Substitutions in a minibinder against a bacterial ferritin-like protein

The target was a bacterial ferritin-like domain-containing protein.

Target sequence: MNINSFDRLYLHTLKDIYNAEKQLVKALPEMQKAASSEKLKKAFEDHLNETKHQVERIEEIFESLAFSPGGVTCEAMKGLIKEGKEIIEASEIPSDVKDAGLIAAAQKVEHYEIASYGTAIHFARLLGNERAVELLEETLEEEKNADALLNEVATSQVNEKAASRQSGEVGQQGGGGRPSASR

Starting binder sequence: QPPPPTFLETARLRVKFAREIAGLESIRDALRRLNAGPDDGDMSEAARAAEAEIDRLVEEALQ

The structures and binding effects described here, however plausible, were computed and not measured.

1. The first step was L8M/L31F. The binder's L8, in helix 1, rested on target G128, and its L31, in helix 2, lay against target F67. The calculation strongly favored the pair, and this design became the reference, the best so far and the basis for further substitutions. M8 added contacts with target L65 and N129, while F31 covered S68 as well as F67. A longer flexible chain and a broad ring probably covered more surface, though their contributions could not be separated.

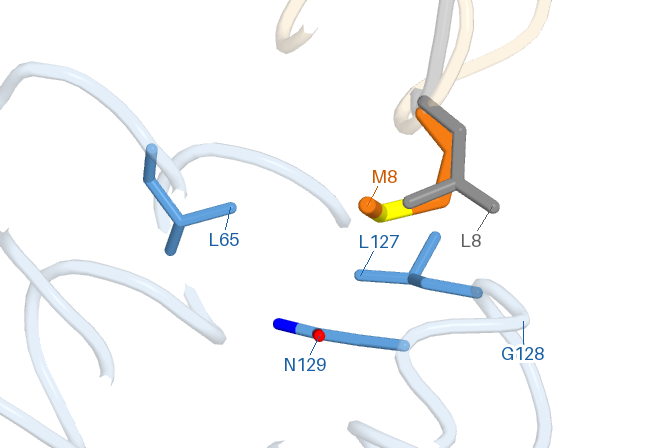
L8M beside target L65, L127, G128 and N129, with the old side chain gray, the new one orange and target residues blue. Each close-up shows one of several predicted models, with close polar atoms joined by dashes; the text counts only contacts that most of the models share.

2. Next came A11L/A18G in helix 1, where A11 sat against target L65 and A18 grazed A66. This was disfavored and dropped. L11 reached no target residue beyond L65, and binder M8 lost its own contact there. Leucine may have crowded its neighbor, or glycine may have loosened the helix.

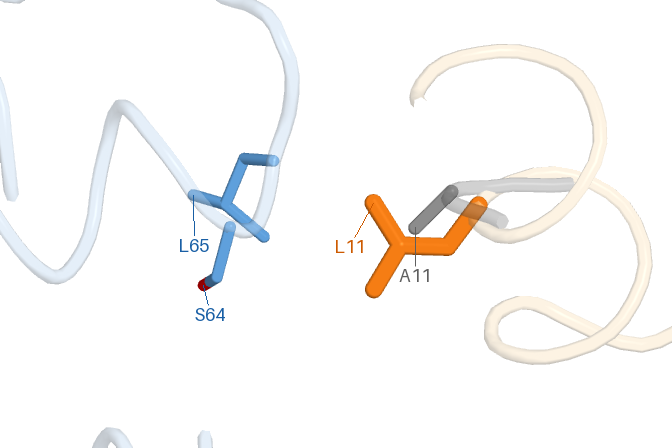
A11L with target S64 and L65.

3. R28P/F31Y/E51M altered helices 2 and 3. R28 had lain across target E59, E60 and E63, forming a salt bridge with the last, and F31 had covered F67 and S68. E51 had paired with target K15, touched F67 and hydrogen-bonded to the S68 backbone. The calculation disfavored the set. P28 scarcely reached target E63, Y31 moved to F62 and E63, and M51 kept only F67. Lost charge pairs, the displaced ring and a proline within a helix were all plausible costs.

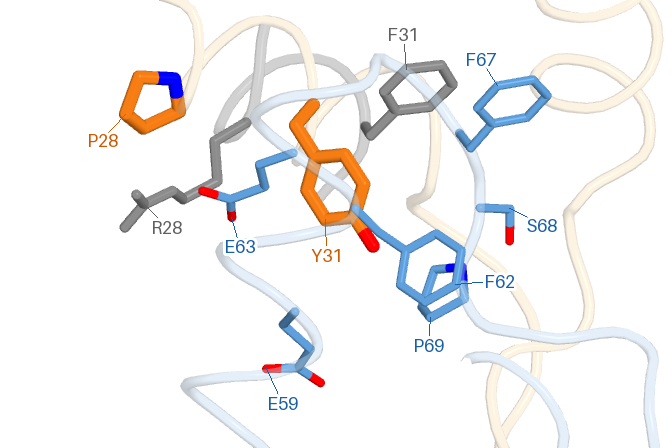
F31Y and R28P near target E59, F62, E63, F67 and S68, with the old binder superposed on the new pose.

4. In R14F/R28A/P38V, the helix 1 residue R14 had hydrogen-bonded to the backbone of target L65 and A66 and leaned on F67. R28 had faced the target's glutamates, and P38, in a loop, had brushed target K26. The result was strongly disfavored. The binder could not be placed reliably, so no new contacts could be read. Removing the polar interactions of both arginines was a likely cause.

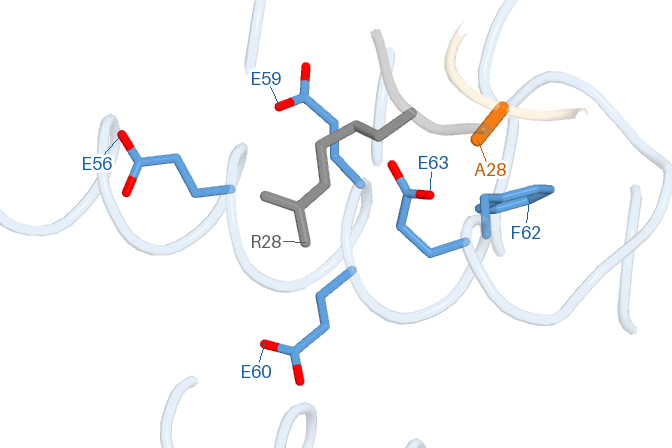
R28A with target E56, E59, E60, F62 and E63.

5. R14M/P38Y/D55Y replaced the same backbone-binding arginine and loop proline, along with D55 in helix 3, which had formed a salt bridge with target R8. The calculation disfavored it by a wide margin, and the binding geometry was again uncertain. Methionine, like phenylalanine, cannot donate side-chain hydrogen bonds, which cast suspicion on the loss of R14 without isolating it.

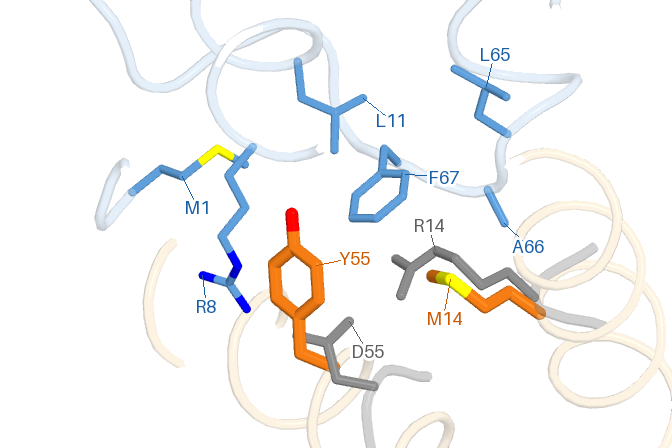
R14M and D55Y with target R8, L11, L65, A66 and F67.

6. Before M8W/R28H, M8 had spanned target L65, G128 and N129, and R28 had held its salt bridge to E63. This pair was heavily disfavored. W8 hydrogen-bonded to the target's L127 backbone but left L65, and H28 hydrogen-bonded to E63 without a salt bridge. Binder A11, V15 and I27 also lost contacts, suggesting that the new bonds did not make up for poorer seating of the helices.

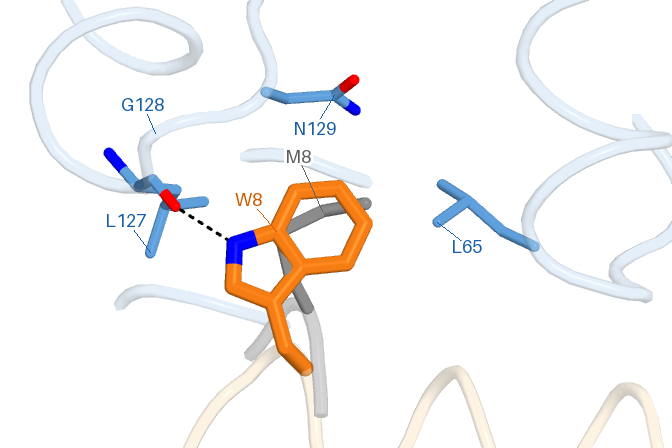
M8W with target L65, L127, G128 and N129.

7. Of the residues replaced in A30F/R32K/R48L, only R32 in helix 2 had a steady target partner, E59. The calculation favored the trio, which was carried forward as the reference. K32 preserved that salt bridge, while F30 and L48 made no lasting contact. Binder R28 gained a backbone hydrogen bond to target E63, and V15 slipped off target S64. These small shifts did not clearly explain the gain.

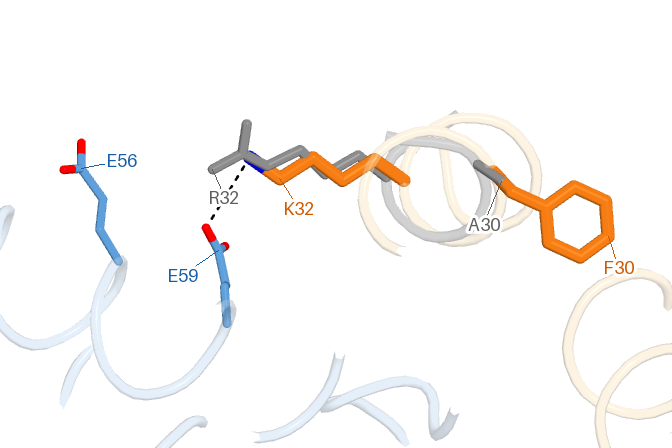
R32K and A30F with target E56 and E59.

8. R14S alone replaced the arginine that bound the backbone of target L65 and A66 and lay on F67. It was disfavored. S14 barely reached L65 and A66, and binder R28 lost its backbone hydrogen bond. Here the value of R14 was isolated: serine can donate a hydrogen bond, but was probably too short to deliver it to the target's carbonyls.

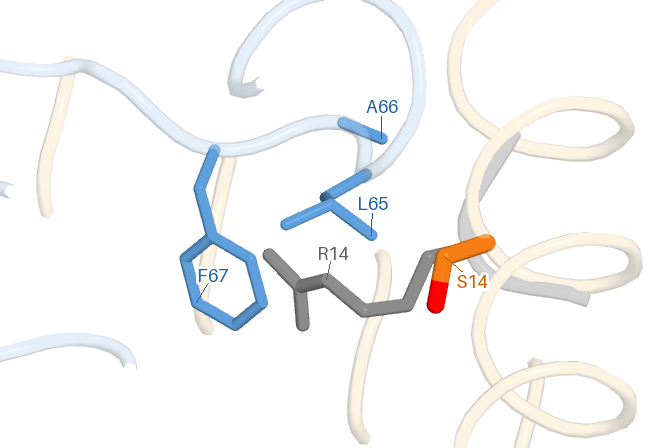
R14S with target L65, A66 and F67.

9. The next step was V15W/F31M/D55A. V15 had skimmed target residues E63 to A66, F31 had covered F67 and S68, and D55 had paired with R8. The calculation strongly disfavored this design. W15 settled on target S64 and M31 kept the ring's partners, but A55 made no steady contact, and binder R28 lost some of its hold. The missing salt bridge, tryptophan's bulk or the loss of a flat ring could each have contributed.

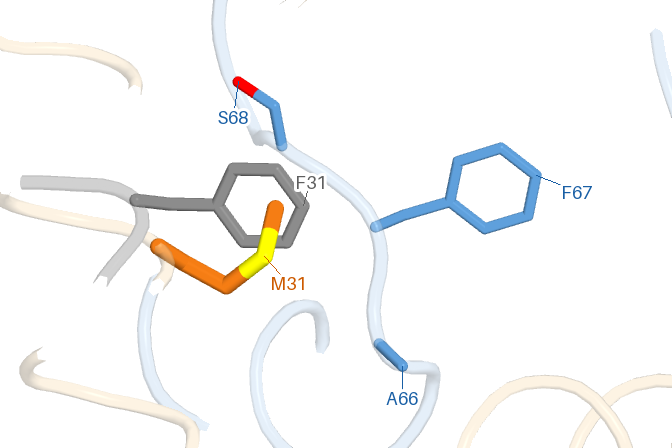
F31M with target A66, F67 and S68.

10. F7Y/R14M/M43T replaced R14 together with F7 in helix 1, which had nestled among target D7, Y10, L65 and L127, and the loop residue M43, which had lain along S68, G70 and G71. It was strongly disfavored, and no dependable model of the complex emerged. Every design lacking R14 had fared poorly, though shortening M43 may have added to the cost.

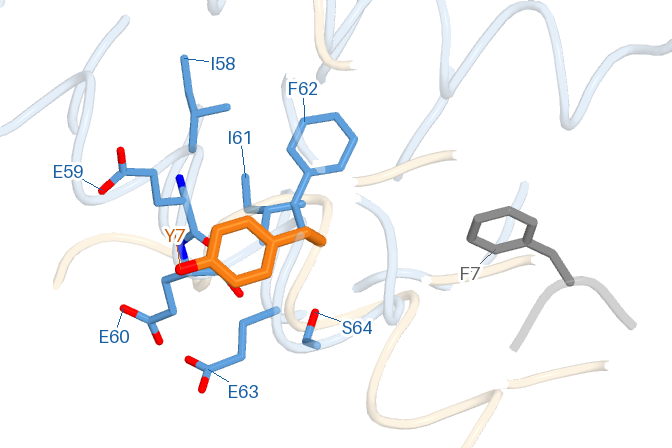
F7Y, with the variant superposed on the earlier design's pose and target residues I58 to S64 drawn.

11. R28F/K32A/G41T replaced the salt-bridge partners of target E63 and E59, plus a loop glycine whose backbone had bonded to that of target G71 and V72. The calculation was essentially indifferent, and the reference stayed. F28 lay on target E59 and P69 and kept its backbone bond to E63, while A32 and T41 made little or no contact. New packing, and a backbone bond from binder I27 to E63, may have offset the losses.

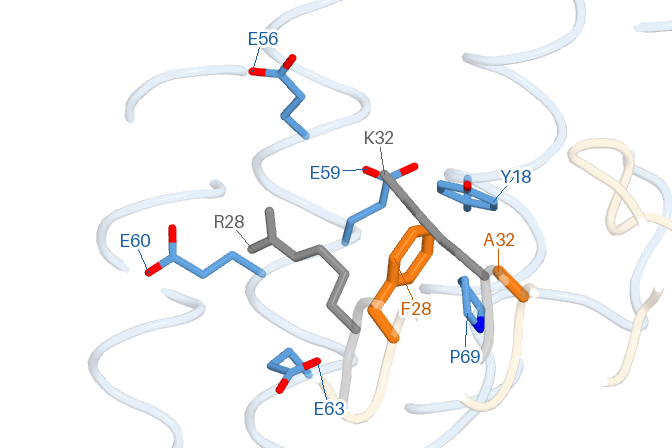
R28F and K32A with target E59, E60, E63 and P69.

12. M8L/F31Q changed the methionine that reached target L65, G128 and N129 and the ring over F67 and S68. This combination was sharply disfavored. L8 touched only target G128, and Q31 traded packing for a hydrogen bond to the F67 backbone. A polar amide was probably a poor exchange for a nonpolar ring, although the shorter reach of L8 may have shared the blame.

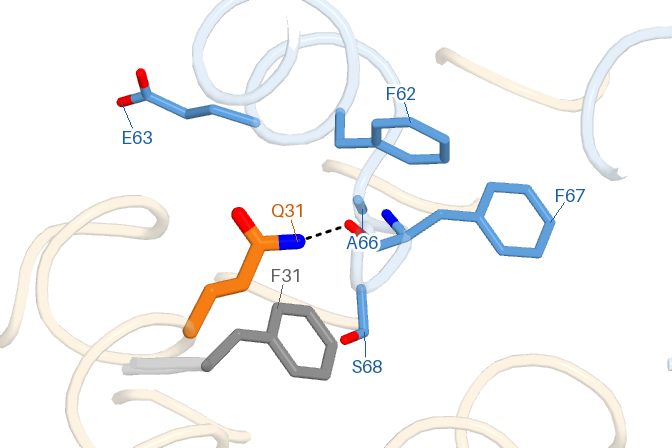
F31Q with target F62, E63, A66, F67 and S68.

13. P38V was then tried alone, at a loop position that by now had no steady target contact. The calculation favored it, making it the new reference. V38 did not engage the target either, but binder D40 came to rest on target K22, and D42 formed a backbone-to-backbone hydrogen bond with G71. Removing proline's constraint may have let the loop settle better. This also suggested that P38V had not been the problem in step 4.

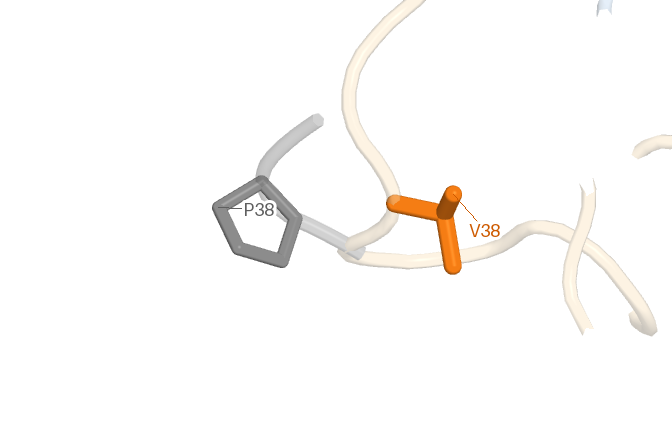
P38V, with the old binder superposed on the new pose and no target residue near enough to draw.

14. In F7Y/E51V, F7 had contacted target D7, Y10, L65 and L127, while E51 now held only its hydrogen bond to the S68 backbone. The pair was neither favored nor disfavored, and was not kept. Y7 retained the same partners, V51 leaned on target F67, and binder D55 lost its salt bridge. The added hydroxyl appeared tolerable, making F7Y an unlikely main cause of the result in step 10.

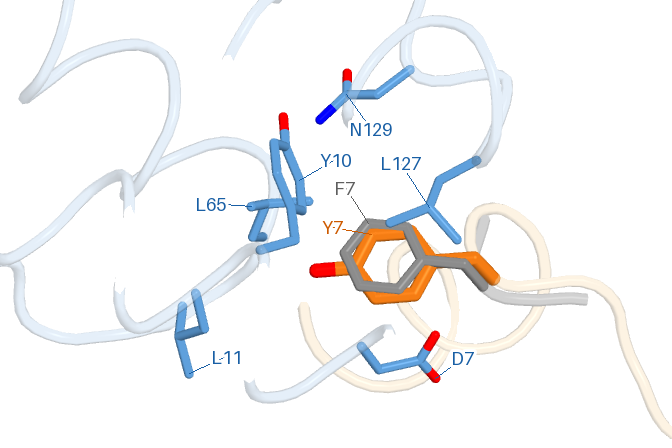
F7Y with target D7, Y10, L65 and L127.

15. F7I/R28Y/D40E replaced that same ring, the arginine on the target's glutamates, and the loop aspartate on target K22. The calculation strongly disfavored it. I7 left target Y10 and L127 for L11 and F67, Y28 hydrogen-bonded to E59, and E40 formed a salt bridge with K26. The salt bridges to target E59 and E63 were both gone. Since step 11 had tolerated their loss, the missing ring at position 7 was a reasonable, though unproven, suspect.

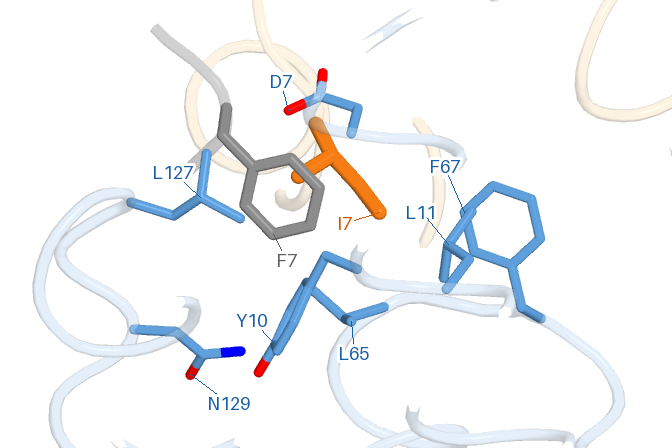
F7I with target D7, Y10, L11, L65, F67 and L127.

16. M8L/F31L/K32R restored starting residues where M8 now touched target G128 and N129, F31 covered F67 and S68, and K32 paired with E59. The reversal was disfavored. R32 kept the salt bridge, but L8 lost target N129 and L31 lost S68. Reduced coverage was the likely reason, mirroring step 1.

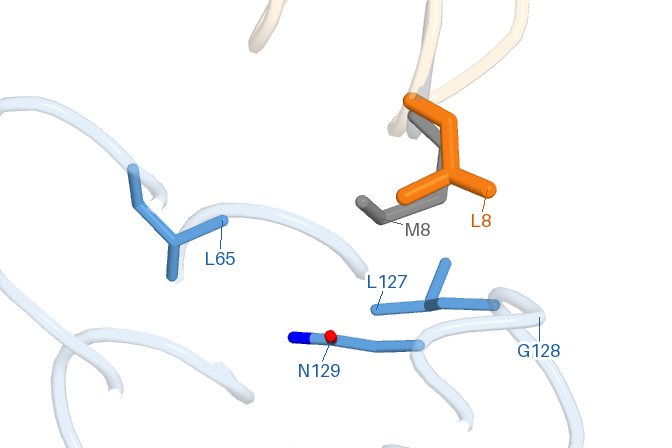
M8L with target L65, L127, G128 and N129.

The best design overall came from step 13. It carried L8M/A30F/L31F/R32K/P38V/R48L, was strongly favored over the start, and had a confidently predicted interface.

Final binder sequence: QPPPPTFMETARLRVKFAREIAGLESIRDFFKRLNAGVDDGDMSEAALAAEAEIDRLVEEALQ

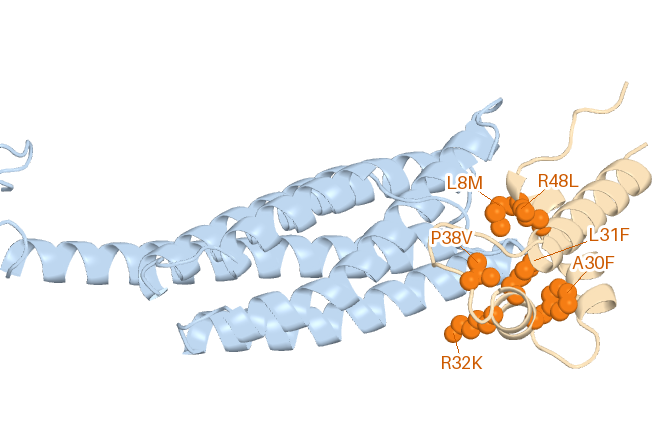
The whole final complex, with the target pale blue, the binder pale orange and side chains that differ from the start as orange spheres.

Against this target, the predictions favored a binder that gripped the stretch from E59 to V72. In binder helix 1, they preferred arginine at 14, long enough to bond to the backbone of target L65 and A66. They also appeared to prefer phenylalanine or tyrosine at 7, against target Y10 and L127. Methionine at 8, reaching target N129, and phenylalanine at 31, over F67 and S68, were favored as a pair.

Binder R28 and K32 complemented target E63 and E59, although one design held level without them. The loop was favored with valine at 38, with binder G41 and D42 bonded to the target backbone and M43 lying alongside. The clearest thing to avoid was replacing R14. On the weaker evidence of combined substitutions, the predictions also disfavored polar residues at 31, extra bulk at 8, 11 or 15, proline or glycine within the helices, and replacing D55 opposite target R8.